# Substitutions in a minibinder against acyl carrier protein

The target was a bacterial acyl carrier protein.

Target sequence: MKGSVDNTLKLRLKTMIFTECDIEDITPDELNDDVMIFSDASGLGLDSLDALQISMGLQNQFGTRLVDSKEFRRRVTTINALADYIQPE

Starting binder sequence: SYPEEVVKKIKELLKELKKKGKISERIYNFFLYLLKKYGENEQIVFKILKLLQRIEKGKKSLLKAVKEFLDNEEEFIDMLKNFDEEEEEEENN

Co-folded model of the target and the binder:
Amino acid sequence: MKGSVDNTLKLRLKTMIFTECDIEDITPDELNDDVMIFSDASGLGLDSLDALQISMGLQNQFGTRLVDSKEFRRRVTTINALADYIQPE
Amino acid sequence: SYPEEVVKKIKELLKELKKKGKISERIYNFFLYLLKKYGENEQIVFKILKLLQRIEKGKKSLLKAVKEFLDNEEEFIDMLKNFDEEEEEEENN
């Protein structure tokens, strides 16, 4: 099952992001899975320091190594896209 | 100059954080090393200051992230420096 249709995986992923980045003004369920996480449209207000924390969380909790800025930006787009990268099938 | 003023603020903050036990000796020395190597780069020194200020405010997960990057200095600097830049796709062939 692709990550984007695995609601348990996507909840784990959003929970990691919200915990690492101290996002408290919305819940993980309120984040649109097709919005660009690092865009203004997400409403999360994330920056490069938050990217460091998300990179650590991806490695430690999901076994996914994304430490290069270009590759991080390529893969960490929407929750659905990132989930499909983590779990392609 | 701007880098020199920021570097001075960073060194003062590092001493305070170490004295309060908020960072280890290893983390303290890592940032001193980065300042020696990258202290003329305005973007990098500003990001370091901002990072340390967040740690001072109690963002322990950011401190954990720094620890994970201690053996990956180049990736650490790359993320700080290049993440906010729009990537322009050019073919170099």
């Amino acid at each position: 099952m692709k990550g984007s249709v695995d609601n348990t995986l996507k909840l784990r992923l959003k929970t990691m992001i919200f915990t690492e980045c101290d996002i408290e003004d919305i819940t993980p369920d309120e984040l649109n899975d097709d919005v660009m996480i690092f865009s203004d449209a997400s409403g999360l207000g994330l920056d490069s320091l938050d990217a460091l924390q998300i990179s650590m969380g991806l490695q430690n909790q999901f076994g996914t190594r994304l430490v290069d800025s270009k590759e991080f930006r390529r893969r960490v787009t929407t929750i659905n896209a990132l989930a499909d990268y983590i779990q392609p099938e | 100059s701007y880098p020199e003023e920021v570097v001075k603020k960073i060194k003062e903050l590092l001493k305070e954080l170490k004295k309060k036990g908020k960072i280890s000796e290893r983390i303290y020395n890592f940032f001193l090393y980065l300042l020696k190597k990258y202290g003329e780069n305005e973007q990098i020194v500003f990001k370091i200051l901002k990072l340390l200020q967040r740690i001072e405010k109690g963002k322990k997960s950011l401190l954990k992230a720094v620890k994970e990057f201690l053996d990956n200095e180049e990736e650490f600097i790359d993320m700080l420096k290049n993440f906010d830049e729009e990537e322009e796709e050019e073919e170099n062939n």

All structures and binding outcomes described here were predicted by computation, and none was measured.

## L51Q

The first design altered Leu51 in the binder's third helix, which lay against target Leu49. The predicted effect on affinity was strongly detrimental. No reliable binding pose emerged, possibly because a polar amide made a poor partner for leucine. The starting sequence remained the template, the best design so far and the basis for the next.

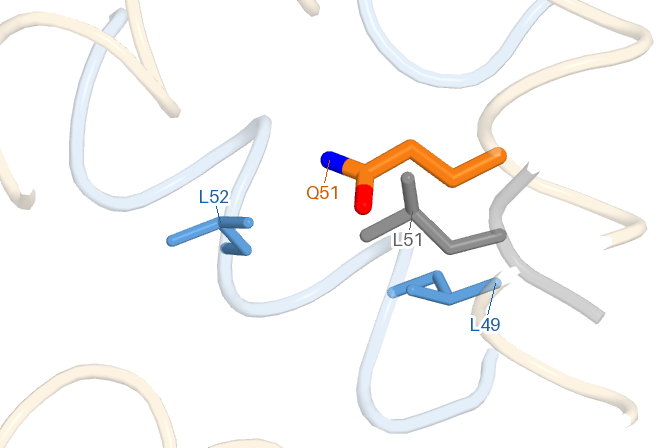
L51Q near target Leu49 and Leu52, with the old side chain gray, the new one orange and target residues blue. Only one of the repeated predictions is pictured each time, with dashes for its possible hydrogen bonds; the text goes by what most predictions agree on, which may be fewer bonds.

## R54P+D78E

Binder Arg54 formed a salt bridge with target Asp47 and touched Leu49, while binder Asp78 hydrogen-bonded to target Ser69 near the like-charged Asp68. Modeling suggested that R54P+D78E greatly loosened binding relative to the template. The binder could not be placed with confidence. Proline removed a positive charge and may have distorted the helix, although its effect was not separated from that of D78E.

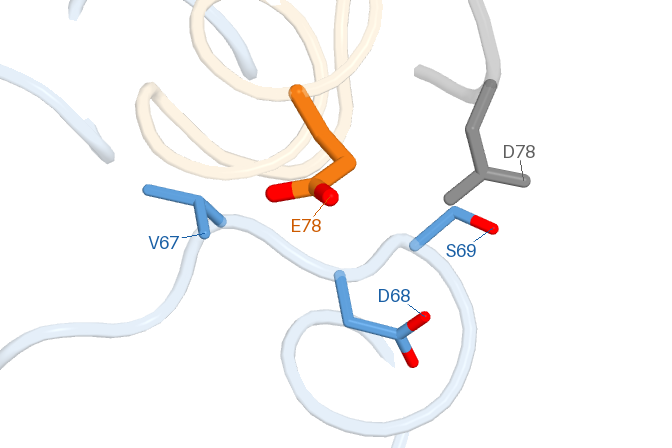
D78E, overlaid on the template's pose, with target Val67, Asp68 and Ser69.

## K59D+A65K

Lys59, in a binder loop, paired with target Asp22 and hydrogen-bonded to the Cys21 backbone. Ala65, in the binder's fourth helix, sat against target Leu52, Gln53 and Met56. Together these substitutions were predicted to disfavor binding heavily, and no dependable complex resulted. Charge repulsion at position 59, crowding at position 65, or both could have been responsible.

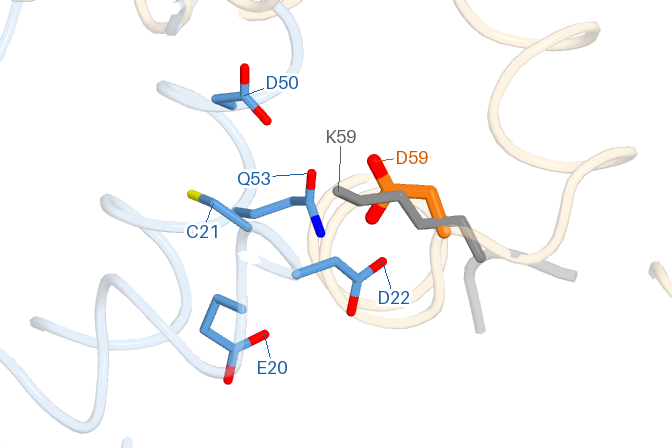
K59D, overlaid on the template's pose, with target Glu20, Cys21, Asp22, Asp50 and Gln53.

## F76V+E85Y

Phe76, in the binder's fifth helix, rested on target Leu52, whereas binder loop residue Glu85 only grazed target Arg73. Swapping in F76V+E85Y was expected to leave a much weaker binder. Its pose was uncertain. Valine may have been too short to cover Leu52, but a contribution from E85Y could not be excluded.

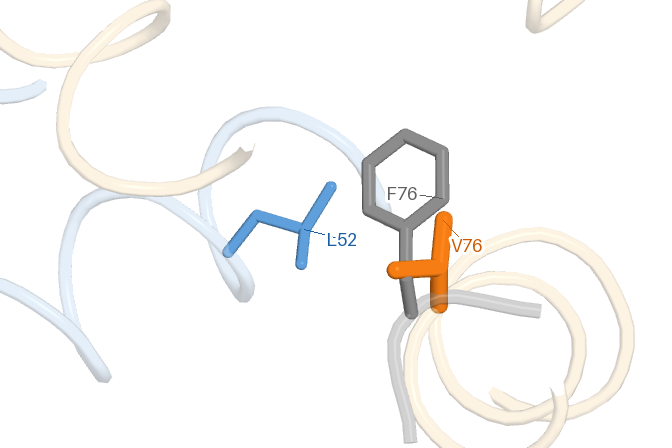
F76V beside target Leu52.

## F83Y

Phe83, in the loop after the binder's fifth helix, contacted target Phe38, Asp47, Ser48, Ala51, Phe72 and Arg73. The computed effect of F83Y on affinity was strongly beneficial, and this design became the template.

Tyr83 retained the packing with Phe38, Ala51, Phe72 and Arg73. Elsewhere, binder Arg54 gained a salt bridge to target Asp50 and a hydrogen bond to Gln53, while binder Ser61 lost hydrogen bonds. The added hydroxyl had no evident partner, so the local contacts did not explain the gain, which may have reflected a shift in how the binder sat.

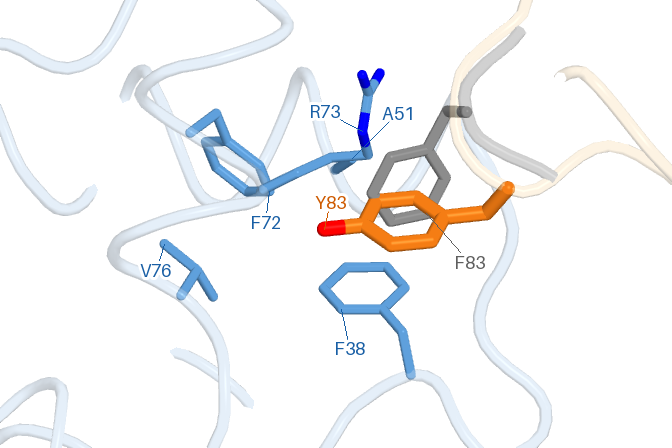
F83Y, with the earlier binder overlaid on the new pose, among target Phe38, Ala51, Phe72, Arg73 and Val76.

## K47H

Lys47, in the binder's third helix, hydrogen-bonded to target Ser48. The model indicated that K47H loosened binding sharply, and it offered no trustworthy pose. Histidine, shorter and mostly neutral, may have lacked the reach and charge that suited lysine to a site near target Asp47.

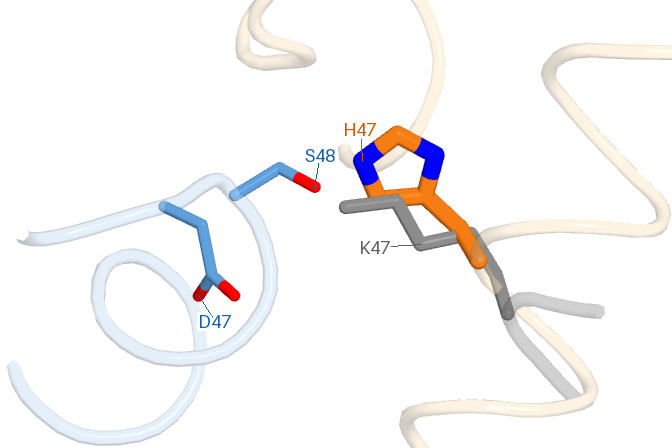
K47H beside target Asp47 and Ser48.

## L51I+K64E

Binder Leu51 touched target Leu49, and Lys64, in the binder's fourth helix, lay on target Met56 and hydrogen-bonded to Gln59. This pair of interface substitutions strongly disfavored binding in the prediction.

Neither new residue kept a consistent contact with the target, and binder Arg54 lost its salt bridges to target Asp47 and Asp50. Alongside L51Q, this hinted that position 51 needed leucine's shape as well as its hydrophobicity, though the charge reversal at position 64 could also have caused the loss.

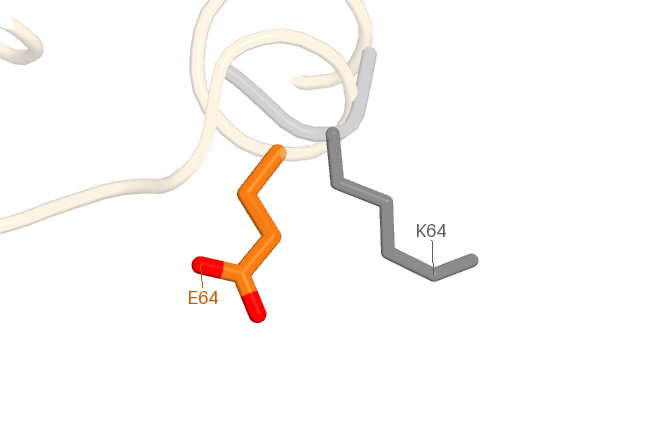
K64E, with the earlier binder overlaid on the new pose and no target residue near enough to draw.

## L62M+N82I

Leu62, in the binder's fourth helix, contacted target Leu52 and Gln53, and binder loop residue Asn82 touched only target Arg73. Introducing L62M+N82I was predicted to yield a stronger binder, and both substitutions joined F83Y in the template.

Met62 lay against target Leu49 and Gln53. Ile82 spread across target Ser48, Ser69, Phe72 and Arg73, and its backbone hydrogen-bonded to Arg73. This broader packing plausibly outweighed losses such as the bond from binder Lys47 to target Ser48, but neither substitution could be credited alone.

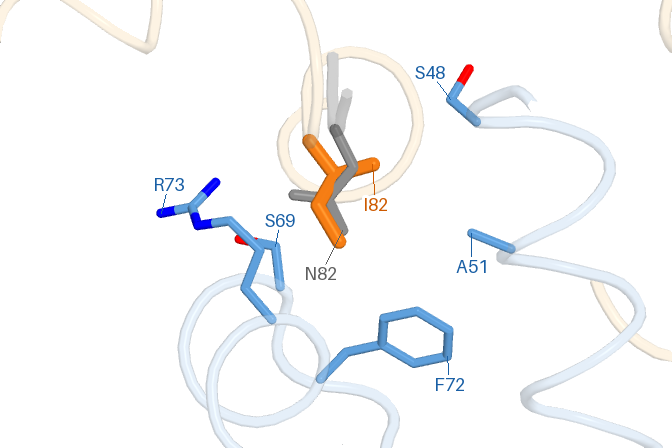
N82I among target Ser48, Ala51, Ser69, Phe72 and Arg73.

## S61R+A65F

In the binder's fourth helix, Ser61 hydrogen-bonded to target Glu20 and touched Gln53, while Ala65 met target Leu52 and Met56. The expected effect of S61R+A65F on affinity was severely detrimental.

Arg61 formed a salt bridge with Glu20, and Phe65 kept alanine's partners. However, binder Lys50 lost its salt bridge to target Asp47, and binder Leu51 came away from target Leu49. The bulkier side chains may have levered the third helix off the target.

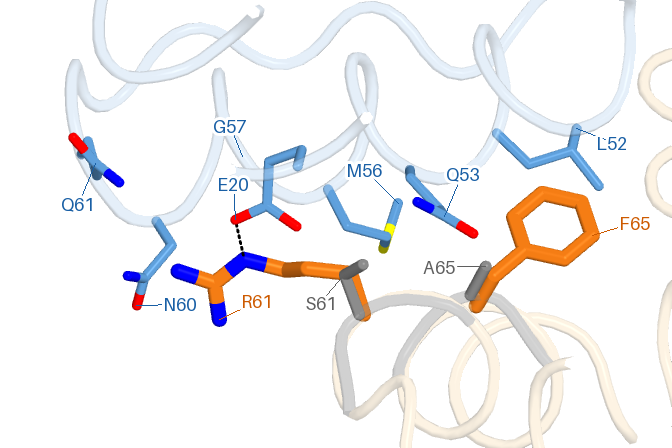
S61R+A65F with target Glu20, Leu52, Gln53, Met56 and Asn60.

## F69I

Phe69, in the binder's fourth helix, covered target Leu52 and Val67. The modeled complex suggested that F69I loosened binding compared with the template. Ile69 merely brushed target Leu52 and Met56 and no longer reached Val67, so the aromatic ring probably spanned this hydrophobic surface better.

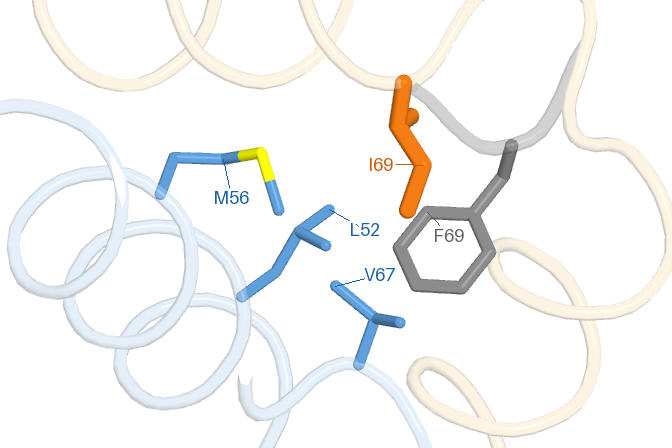
F69I with target Leu52, Met56 and Val67.

## M62R

Binder Met62 lay against target Leu49 and Gln53. Placing arginine at this interface position was computed to disfavor binding.

Arg62 formed salt bridges with target Asp22 and Asp50 but gave up Leu49. Meanwhile, binder Lys59 lost its own bridge to Asp22 and its bond to the target's Glu20 backbone. The arginine appeared to compete with an existing charge pair while sacrificing hydrophobic contact.

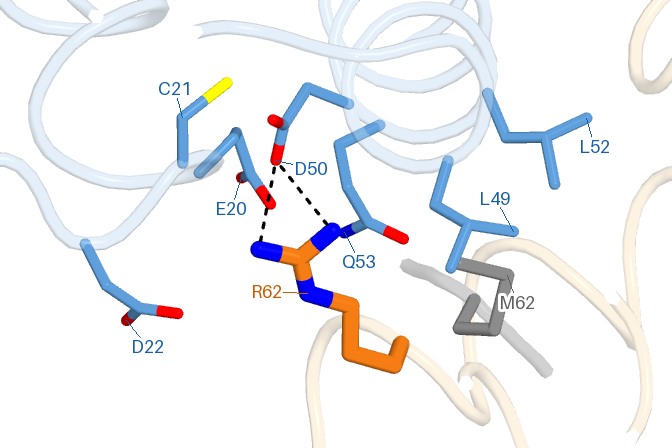
M62R among target Asp22, Leu49, Asp50 and Gln53.

## E75I+L80Y

In the binder's fifth helix, Glu75 sat near the like-charged target Asp68, and the backbone of Leu80 hydrogen-bonded to target Ser48. Swapping in E75I+L80Y gave a far weaker predicted binder. With no credible pose, contacts could not explain the result. Tyrosine could in principle have made the same backbone bond, so disturbed packing within the binder was one possibility.

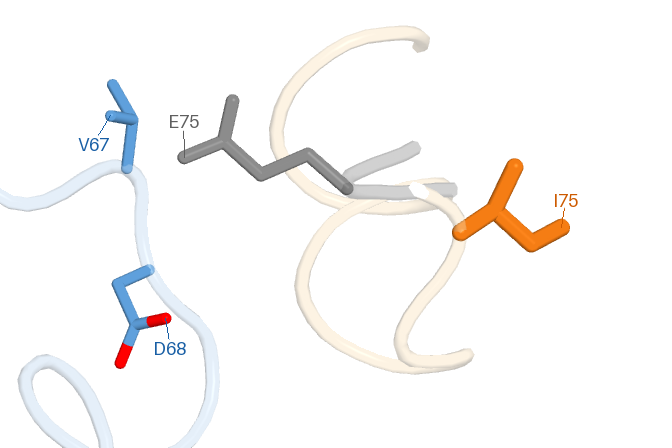
E75I, overlaid on the template's pose, with target Val67 and Asp68.

## M62R+E68K

Binder Met62 contacted target Leu49 and Gln53. Glu68, further along the same binder helix, touched target Met56 and Val67 and formed a salt bridge with Arg65. The modeled effect of M62R+E68K on affinity was highly detrimental.

Arg62 again paired with target Asp22 and Asp50, while Lys68 touched only target Gln59. The setback exceeded that of M62R alone, suggesting an added cost from replacing the acidic partner of Arg65 with a positive charge.

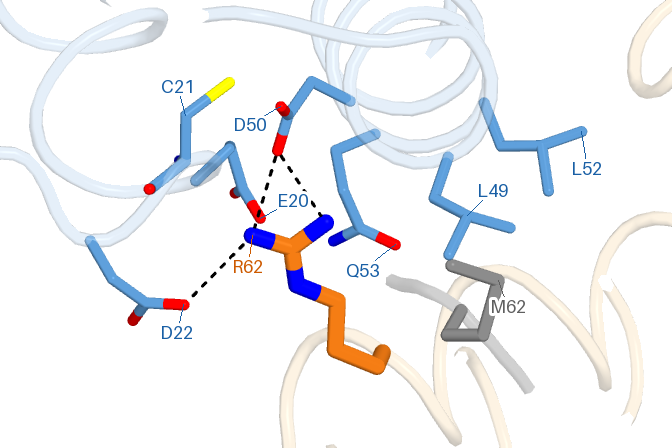
M62R in the paired design, with target Cys21, Asp22, Asp50 and Gln53.

## K64Q+F69Y

Binder Lys64 rested on target Met56, and binder Phe69 on target Leu52 and Val67. The modeled complex suggested that K64Q+F69Y tightened binding, and both substitutions entered the template.

Each new residue preserved the old packing and added a hydrogen bond, Gln64 to target Asn60 and Tyr69 to the target's Val67 backbone. These bonds may have more than offset binder Lys50 losing contact with target Asp47 and Leu49, though the share of each substitution remained unknown.

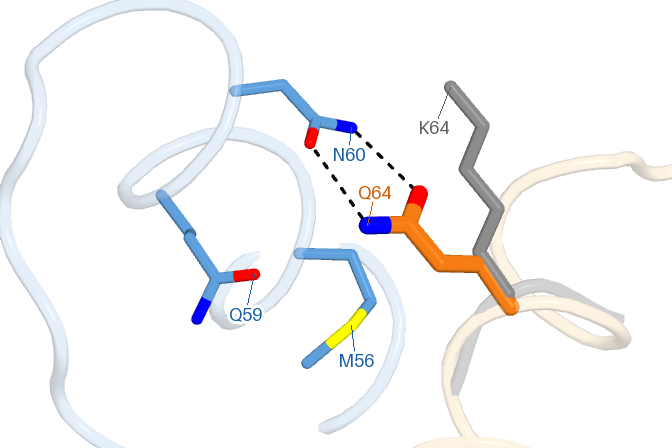
K64Q with target Met56, Gln59 and Asn60.

## E75A

Binder Glu75 touched target Asp68 despite their shared negative charge. E75A had an essentially neutral predicted influence on binding, and the template kept glutamate. Ala75 made no persistent target contact, so relief from repulsion may have balanced the lost packing, or both may have mattered little.

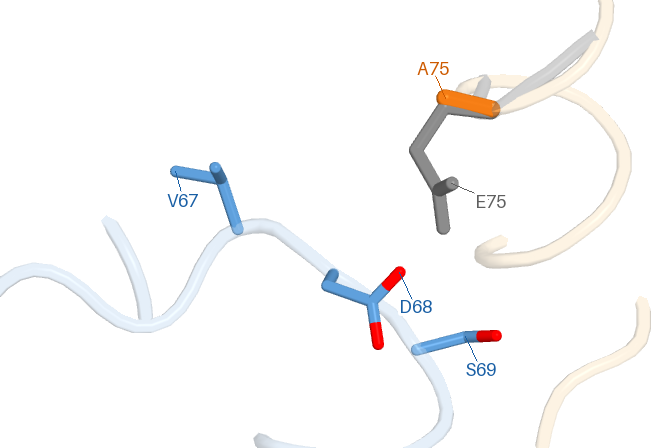
E75A near target Val67, Asp68 and Ser69.

## E75D+L80E

Binder Glu75 still adjoined target Asp68, and binder Leu80 bonded through its backbone to target Ser48. Introducing E75D+L80E was expected to weaken the binder greatly, and no convincing pose was found. Because position 75 tolerated alanine and both designs replacing Leu80 fared badly, losing leucine was the likelier cause, although it was never tested alone.

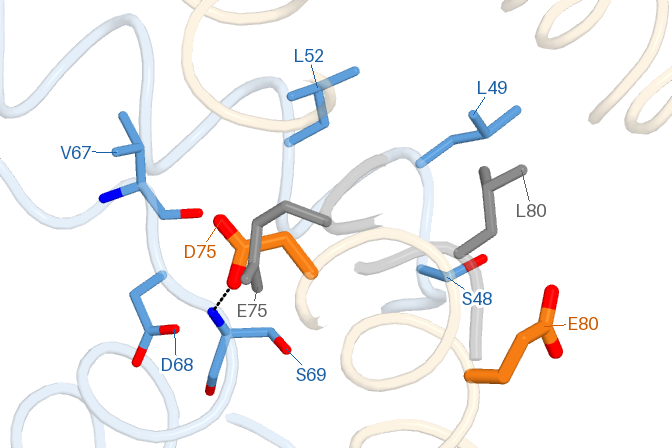
E75D+L80E with target Ser48, Leu49, Leu52, Val67, Asp68 and Ser69.

## L62M+K64Q+F69Y+N82I+F83Y

The best design overall carried these five substitutions. It was predicted to bind far better than the starting sequence, with a confidently modeled interface.

Final binder sequence: SYPEEVVKKIKELLKELKKKGKISERIYNFFLYLLKKYGENEQIVFKILKLLQRIEKGKKSMLQAVKEYLDNEEEFIDMLKIYDEEEEEEENN

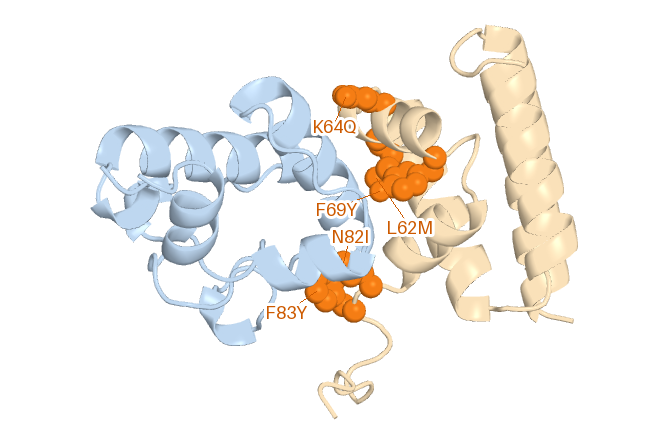
The whole final complex, with the target pale blue, the binder pale orange and side chains that differ from the start as orange spheres.

The predictions favored hydrophobic coverage of target Leu49, Leu52, Met56 and Val67, supplied by binder Leu51, Met62, Ala65, Tyr69 and Met79. Position 69 did best with an aromatic ring. Near target Phe38, Phe72 and Arg73, the preferred binder loop carried a nonpolar Ile82 and an aromatic Tyr83, the latter being the only gain traced to a single substitution.

Around this packing, the models favored complementary polar groups: positive binder Arg54 facing target Asp47 and Asp50, positive Lys59 facing target Asp22, acidic Glu68 facing target Arg65, and neutral Gln64 bonding to target Asn60.

The predictions argued directly against histidine at binder position 47, arginine at 62 and isoleucine at 69. Less certainly, the paired substitutions warned against proline at 54, bulk at 61 and 65, charge reversal at 59, 64 or 68, and replacing Phe76 or Leu80. Leu51 was also best left intact. New salt bridges did not ensure better predicted binding when they displaced existing charge pairs and hydrophobic contacts.